Side-chain changes in a minibinder designed against TrmK

A tryptophan on a β-strand is the most distinctive residue of the site considered here, which lies on the tRNA (adenine(22)-N(1))-methyltransferase TrmK from a Bdellovibrionales bacterium. Around it are a proline-rich loop, several acidic side chains and a strand whose backbone is available for pairing. The binder is a miniprotein of 67 residues. All structures and outcomes described are model predictions, and experiments might show different effects on binding.

The target sequence, which may represent one domain of the protein, is: MRMVEAKTFKISPRLDYLFQQLQPGTDVWDLACDHGLVGMKAVVSGQFPSVTFVDKSVEAVEVLKRDFCVKLGGFDHSVDVAIVNGDMLEVPLPSENASLVVAGVGAHLICRFIKRVPLGSNLTLVLGPNKNPDEVERALKDLGWHITSQEVLIEKGRERTVFTAIVEGSIELQRAGDRRNQ

The starting binder sequence is: MIKEPEGFFSEKEEEELLKEFGISKEELEKLVKELEEELKKRGVTVFFKKPRSFFRFIFKTAKRLKK

Predicted structure:
């Protein structure tokens, strides 16, 4: 048995819902991850080939690096891990086979993030704005994402909307047709 | 910036990873330099615990930096 078990991670129902939206077999990106609970659950689950944690706070990154050395026992998981100190609006992003999580931040920041995500193959966004979910919904639709799930969860008495979205298939057909017509 | 511990690769482990990812050592070195320049410009630092995680990150992100 490996040194860390999944039940050592206590996470809120909202964070657990975010985890449940990740597409098994994709690379997971836990952006603005803070304590990195979603990403750490993804590591322990063994369902994903890699997990990348991103946070611009040096303190959060140092805590996360320590957690991998201490709490996860330094043992070799099959999961590839990267820990990134940087702004989620600047970090290089994957273009395929990934699930990207941004939660616990404002809608405006999430909308700026969505604009950066390439419209590539097999990409899933899991987005949890603190407020103003209509802003995020509009941005997803305007930028070529199909919303597959929109749930309202209660966290400490507050309503939190979570969106799950994938790249719209019809946009790929339209763009391919446009290139052929010149 | 990319941060990794000293003695990160054995020669055999490096050879196996190069074969798995289908590149030469010279190609890897070029990708690493290009990625480091871009990360520095963006104020981004990346830390890896395992050699395979380093290779995977390079391939998932450095591909987008090539024309």
């Amino acid at each position: 048995m490996r040194m860390v078990e999944a039940k050592t991670f206590k996470i809120s129902p909202r964070l657990d819902y975010l985890f449940q939206q990740l597409q098994p077999g994709t690379d997971v990106w836990d952006l603005a991850c803070d304590h990195g609970l979603v990403g750490m659950k993804a590591v322990v689950s063994g369902q994903f080939p890699s997990v990348t944690f991103v946070d611009k706070s040096v303190e959060a990154v140092e805590v996360l690096k320590r957690d991998f050395c201490v709490k996860l026992g330094g043992f070799d998981h099959s999961v590839d891990v990267a820990i990134v100190n940087g702004d989620m609006l600047e970090v290089p992003l994957p273009s395929e086979n990934a699930s990207l999580v941004v939660a616990g931040v404002g809608a405006h920041l999430i909308c700026r993030f969505i604009k950066r995500v390439p419209l590539g193959s097999n990409l899933t966004l899991v987005l949890g704005p603190n407020k103003n979910p209509d802003e995020v919904e509009r941005a997803l639709k305007d930028l070529g994402w199909h919303i597959t799930s929109q749930e309202v969860l209660i966290e400490k008495g507050r309503e939190r909307t979570v969106f799950t979205a994938i790249v719209e298939g019809s946009i790929e057909l339209q763009r391919a047709g446009d290139r052929r017509n010149q | 910036m990319i941060k990794e511990p000293e003695g990160f690769f054995s020669e055999k482990e490096e050879e196996e990873l190069l074969k798995e990812f289908g590149i030469s050592k010279e190609e890897l070195e070029k990708l690493v330099k290009e990625l480091e320049e871009e990360l520095k410009k963006r104020g981004v630092t990346v830390f890896f615990k395992k050699p395979r995680s380093f290779f995977r990150f390079i391939f998932k992100t450095a591909k987008r930096l090539k024309k």

In the starting model, a short binder strand runs from Thr45 to Phe48 and pairs with the target backbone at Ile83 and Asn85. The binder's third helix presents Arg52, Ser53 and Arg56 to the target's Asp80, and Phe57 and Thr61 to its Trp29. From the second helix, Leu39 and Arg42 reach target residues Pro92 and Glu90, respectively. Each variant is made from the best design so far, called the reference, and is compared with it. Changes always refer to binder positions.

With F47D, the design is expected to be a weaker binder. Phe47, on the binder strand, lies against the target's Lys65 and Ile83 and forms a backbone hydrogen bond with the latter. Aspartate could in principle attract the lysine, but it may be too short to reach it well, and it offers little surface in place of the ring. No reliable bound arrangement emerges for this variant, so the explanation is tentative. Phe47 stays.

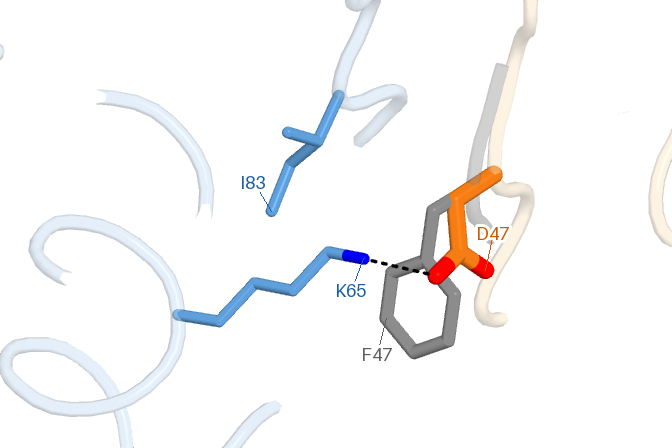
The F47D change beside target Lys65 and Ile83, with the old side chain in gray, the new one in orange and target residues in blue. These views use one predicted model apiece and draw its polar contacts as dashes; the text goes by what most predictions agree on, which may be fewer bonds.

R52I is expected to give a much weaker binder. Arg52, in the third helix, rests against the target's Asp80 and forms a salt bridge with it. Isoleucine can supply neither a charge nor a side-chain hydrogen bond, and a hydrocarbon is probably a poor neighbor for this carboxylate. The variant cannot be placed on the target with confidence, and the starting design remains the reference.

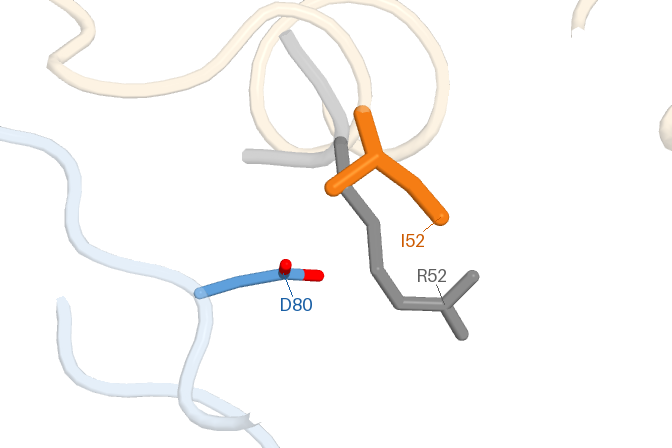
The R52I change beside target Asp80.

The T61I variant is expected to be a much stronger binder. Further along the same helix, Thr61 touches the target's Trp29 and Pro92. Isoleucine preserves these contacts and extends to Pro94, while the binder's Leu65, a turn away, now meets Pro92. Both threonine and isoleucine branch at the β-carbon, but isoleucine replaces the hydroxyl with a larger nonpolar group, which plausibly fits better among the tryptophan and proline rings. This variant becomes the reference.

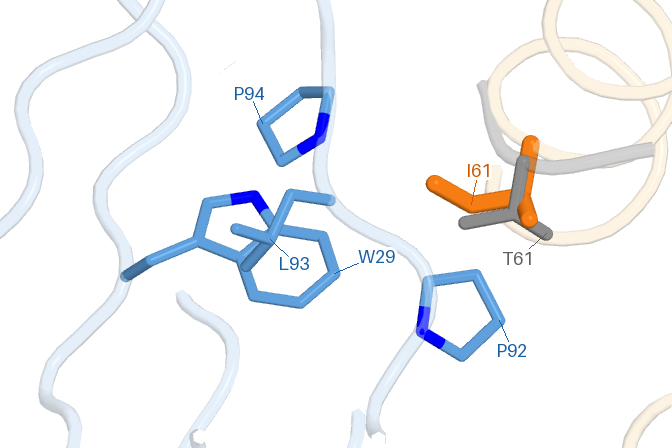
The T61I change with target Trp29, Pro92, Leu93 and Pro94.

For R52K, the expectation is a much weaker binder. Lysine still touches the target's Asp80 but does not form the salt bridge that arginine makes. The binder's Arg56 also loses its salt bridge to target Asp27 and its contact with Pro49, and a new backbone hydrogen bond between binder Lys49 and target Val81 evidently does not compensate. Positive charge alone therefore seems insufficient at position 52, where the geometry of the hydrogen-bond donor may matter more. The change is discarded.

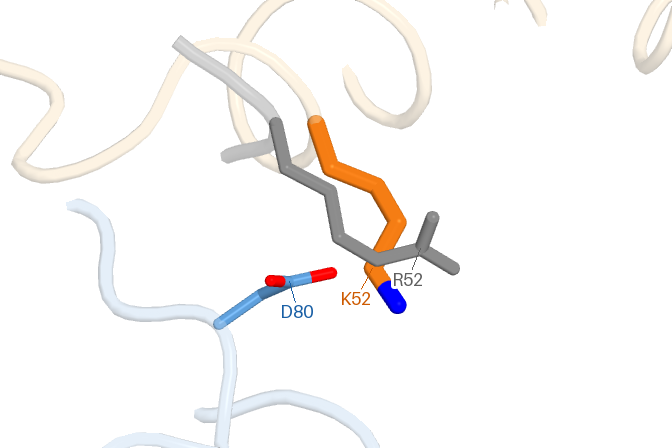
The R52K change beside target Asp80.

Combining T45V/F48L yields what is expected to be a much weaker binder. In the reference, the backbone of Thr45 bonds to the target's Asn85, and Phe48 lies against its Ala82. Valine should still permit strand pairing, although it lacks the hydroxyl, and leucine offers a smaller surface than the aromatic ring. The modelled complex is too uncertain to show what happens to either contact, and the loss cannot be assigned to one change. Neither is kept.

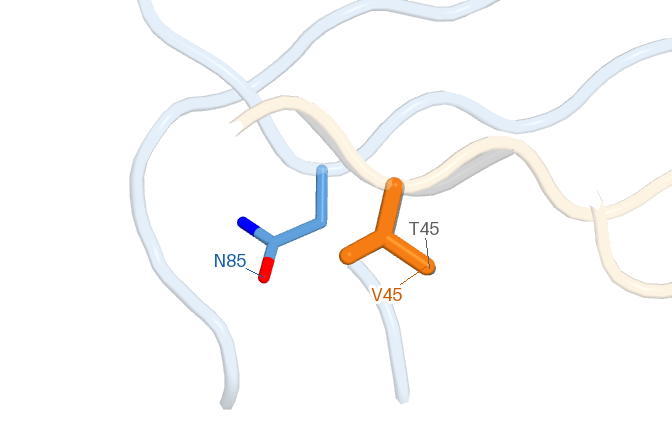
The T45V change beside target Asn85.

R42A/F57L is also expected to be a much weaker binder than the reference. Arg42, in the second helix, hydrogen-bonds to the backbone of target Glu90 and touches Glu90 and Pro92, although it sits near the like charge of target Arg116. Phe57 covers the target's Trp29 and Ala82. Alanine would relieve any repulsion but give up the hydrogen bond, while leucine removes an aromatic partner for the tryptophan. Without a dependable bound model, either or both could be responsible, and the reference is unchanged.

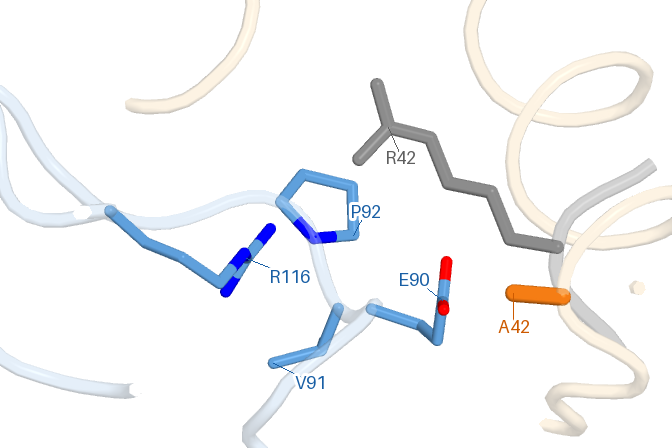
The R42A change with target Glu90, Val91, Pro92 and Arg116.

A much weaker binder is expected from I61L. Leucine still meets the target's Trp29 and Pro92 but no longer reaches Pro94. Contacts between binder Leu65 and target Pro92, and between binder Val44 and target Glu90, disappear too. Since leucine and isoleucine are isomers of similar hydrophobicity, the difference points to shape: branching one carbon further from the backbone appears to seat the helix less well against the proline-rich loop. Ile61 is retained.

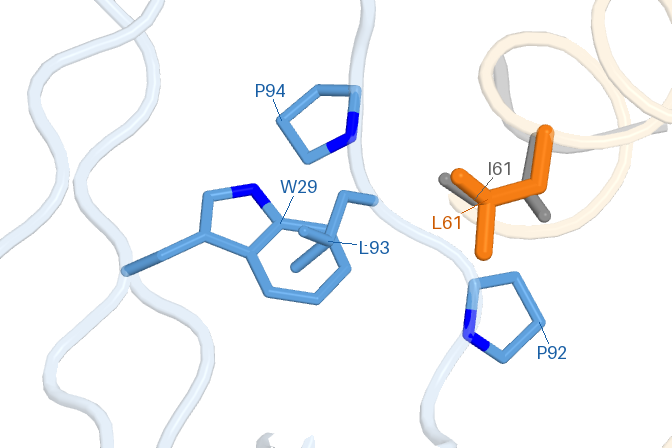
The I61L change with target Trp29, Pro92, Leu93 and Pro94.

The pair F47E/R52H is expected to make a stronger binder. Glu47 keeps the backbone bond to target Ile83 and forms a salt bridge with Lys65, which phenylalanine could only lie against. Its extra methylene may provide reach that aspartate lacks. His52 stays against target Asp80, with a hydrogen bond in place of arginine's salt bridge. Histidine and arginine both carry NH donors on a flat group, which might explain why they are accommodated where lysine and isoleucine are not. Nearby, binder Lys49 gains contact with target Phe75, and Ser53 adds a backbone hydrogen bond to Asp80. Neither change is tested alone, so the credit is shared, and both enter the reference.

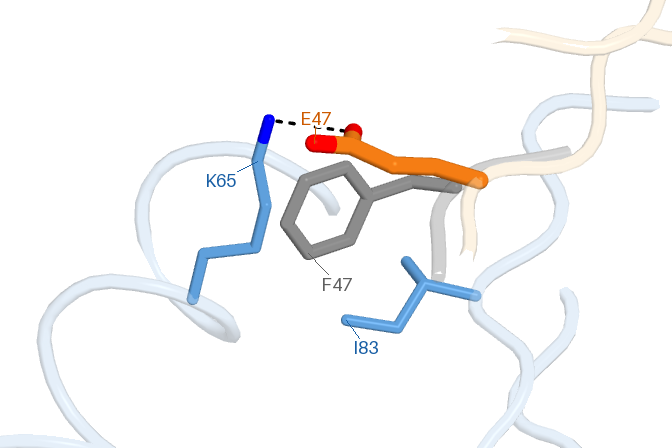
The F47E change beside target Lys65 and Ile83.

With K50H/S53R, the result is expected to be a much weaker binder. Lys50, in the loop before the third helix, donates a hydrogen bond to the backbone of target His77. Ser53 sits close against the target strand, bonding to Asp80 and to the backbone of Val81. Arginine would complement the aspartate in charge, but it may be too bulky for the space that serine occupies. No trustworthy complex is obtained, and a contribution from His50 cannot be excluded. The pair is set aside.

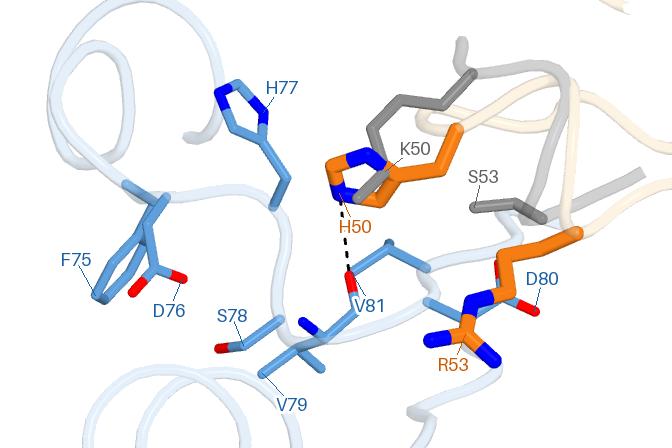
The S53R and K50H changes with target residues Phe75 through Val81.

S53A is expected to be about as strong a binder as the reference. Alanine loses the hydroxyl's hydrogen bonds to target Asp80 and Val81, yet remains against Asp80 and keeps the backbone bond to it. Small size thus seems to count for more than the hydroxyl here, consistent with crowding in the arginine variant. With no clear gain, Ser53 stays.

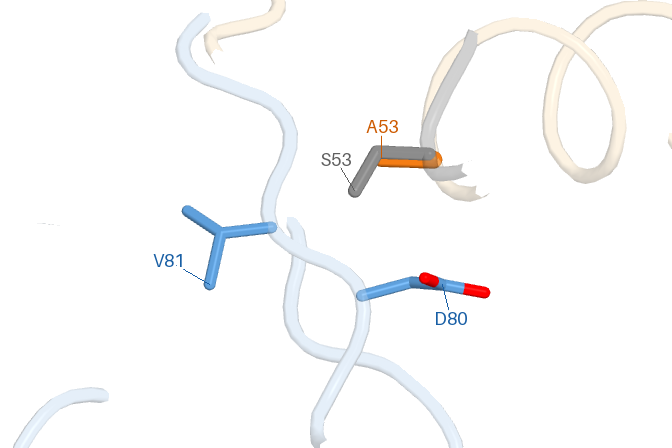
The S53A change beside target Asp80 and Val81.

Introducing E4L/E36D produces what is expected to be a stronger binder. Position 4 is in the N-terminal loop and position 36 in the second helix, and neither has a persistent contact with the target before or after. Elsewhere, binder Lys49 leaves target Phe75 to lie against Val81 and pair with its backbone, while binder Glu47 comes near the like charge of target Glu62. The added strand pairing could help, but it also appears in the R52K variant, and the contacts do not explain how these remote changes act. Both are carried forward.

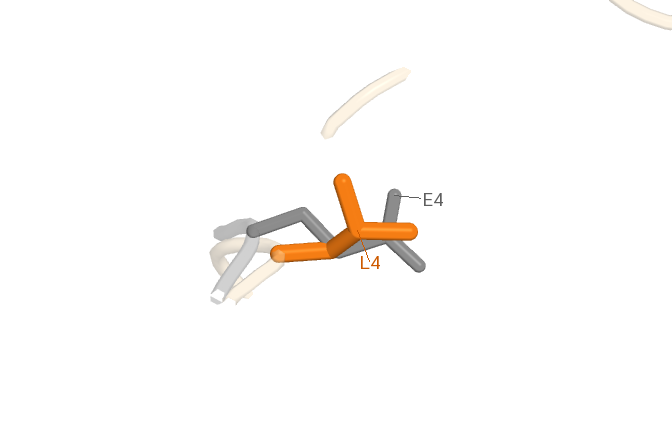
The E4L change, with no target residue close enough to be drawn.

K49I/K50S leaves the expected binding strength essentially unchanged. Ile49 reproduces lysine's backbone bond and contact with target Val81, neither of which requires a charge. In the present reference, Lys50 bonds to the backbone of target Ser78 and leans on Asp80, whereas the shorter serine only grazes Asp80. Binder Ser53 gains a contact with Val81. The two lysine charges appear dispensable in this combination, but the reference stands.

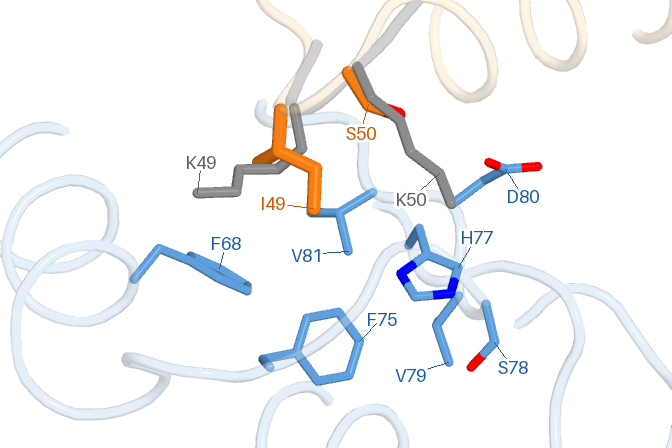
The K49I and K50S changes with target Phe68, Phe75 and His77 through Val81.

The R64E variant is expected to be neither a stronger nor a weaker binder. Arg64, near the end of the third helix, bonds to the backbone of target Leu93 and touches Ser95 and Pro118. Glutamate keeps only the Ser95 contact, to which it adds a hydrogen bond. Binder Lys60 picks up target Pro94 and the Glu96 backbone, while Lys50 loses its bond to Ser78. These exchanges may balance out, suggesting that this edge of the interface accepts either charge. Arg64 is retained.

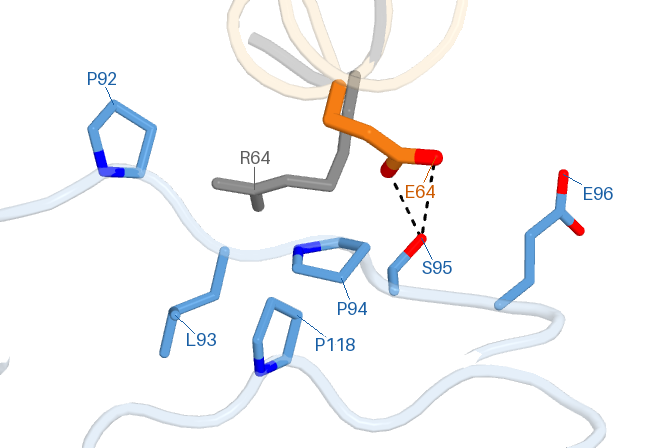
The R64E change with target Pro92 through Glu96 and Pro118.

Little difference in binding is expected from K50Y/R56M. Tyr50 trades lysine's contacts with target Ser78 and Asp80 for a position against His77, to which it hydrogen-bonds. Met56 gives up arginine's salt bridge to target Asp27 and its contact with Pro49, and only brushes Asp80. Either that salt bridge contributes little or the tyrosine offsets its loss. The pair is not adopted.

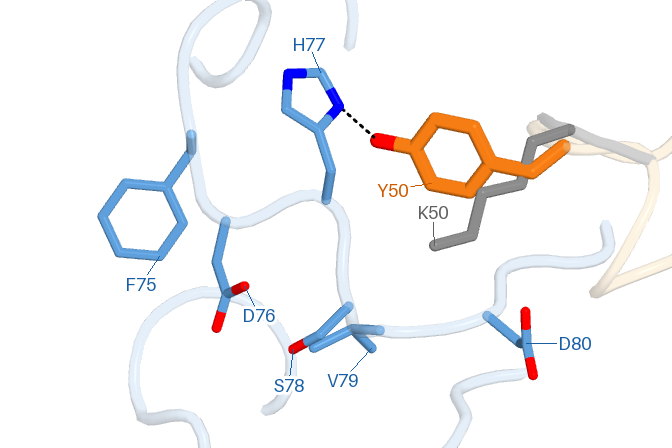
The K50Y change with target residues Phe75 through Asp80.

R56F/I61K is expected to be a weaker binder. Phe56 lies against the target's Asp27, Ser50 and Asp80, but cannot form the salt bridge. Lys61 loses isoleucine's contacts with Trp29 and Pro94 and makes only slight contact with Pro92. Binder Lys49 and Lys50 also lose their respective interactions with target Val81 and Ser78. Given the sensitivity of position 61, placing a charge on this nonpolar patch is a likely cause, although the phenylalanine may contribute. Both changes are dropped.

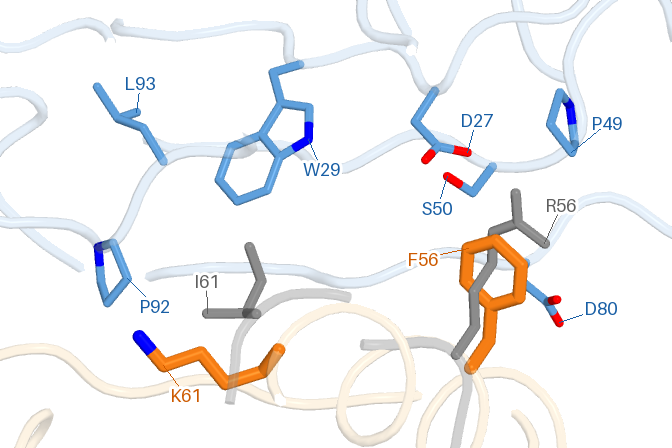
The R56F and I61K changes with target Asp27, Trp29, Pro49, Ser50, Asp80, Pro92 and Leu93.

For T45L/K50Y, the expectation is a binder of about the same strength. Leu45 maintains the backbone bond to target Asn85, and Tyr50 bonds to the backbone of His77 in place of lysine's contacts with Ser78 and Asp80. The threonine hydroxyl therefore seems unnecessary, which casts suspicion on F48L in the earlier T45V/F48L pair, though valine and leucine need not behave alike. The reference is kept.

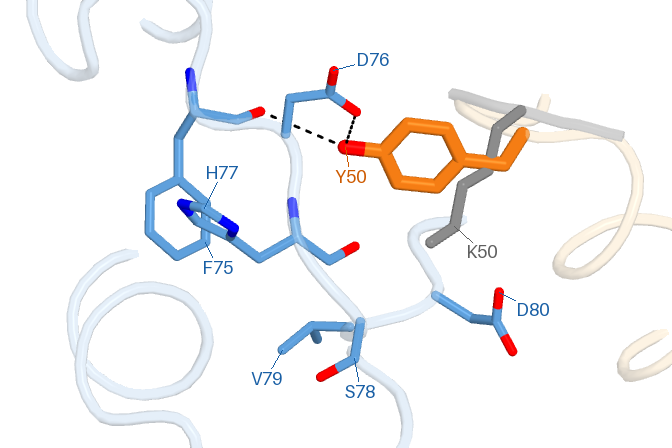
The K50Y change from this pair, with target residues Phe75 through Asp80.

The best design overall carries E4L/E36D/F47E/R52H/T61I. It is expected to be a much stronger binder than the starting design, and its interface is predicted with confidence.

Its sequence is: MIKLPEGFFSEKEEEELLKEFGISKEELEKLVKELDEELKKRGVTVEFKKPHSFFRFIFKIAKRLKK

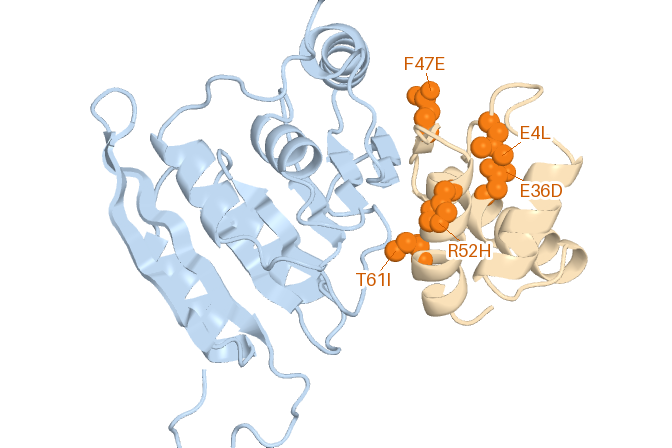
The whole final complex, with the target in pale blue, the binder in pale orange and the side chains that differ from the start as orange spheres.

Taken together, the predictions favor a binder that covers the target's Trp29, Pro92 and Pro94 with a closely fitting nonpolar side chain at position 61. Isoleucine is preferred to both threonine and leucine, and lysine is best avoided. They also favor backbone pairing along target Val81, Ile83 and Asn85, with glutamate rather than aspartate at binder position 47 to reach Lys65. Opposite target Asp80, position 52 does best with histidine (tested alongside Glu47) or arginine, and poorly with lysine or isoleucine, while position 53 should probably remain as small as serine or alanine. Binder Arg42, Phe48 and Phe57 are prudent to keep, although the evidence comes only from paired changes. Positions 45, 49, 50, 56 and 64 each tolerate at least one quite different side chain, so the predicted interface appears to depend mainly on the fit beside the tryptophan, the paired strand and a suitable donor for Asp80.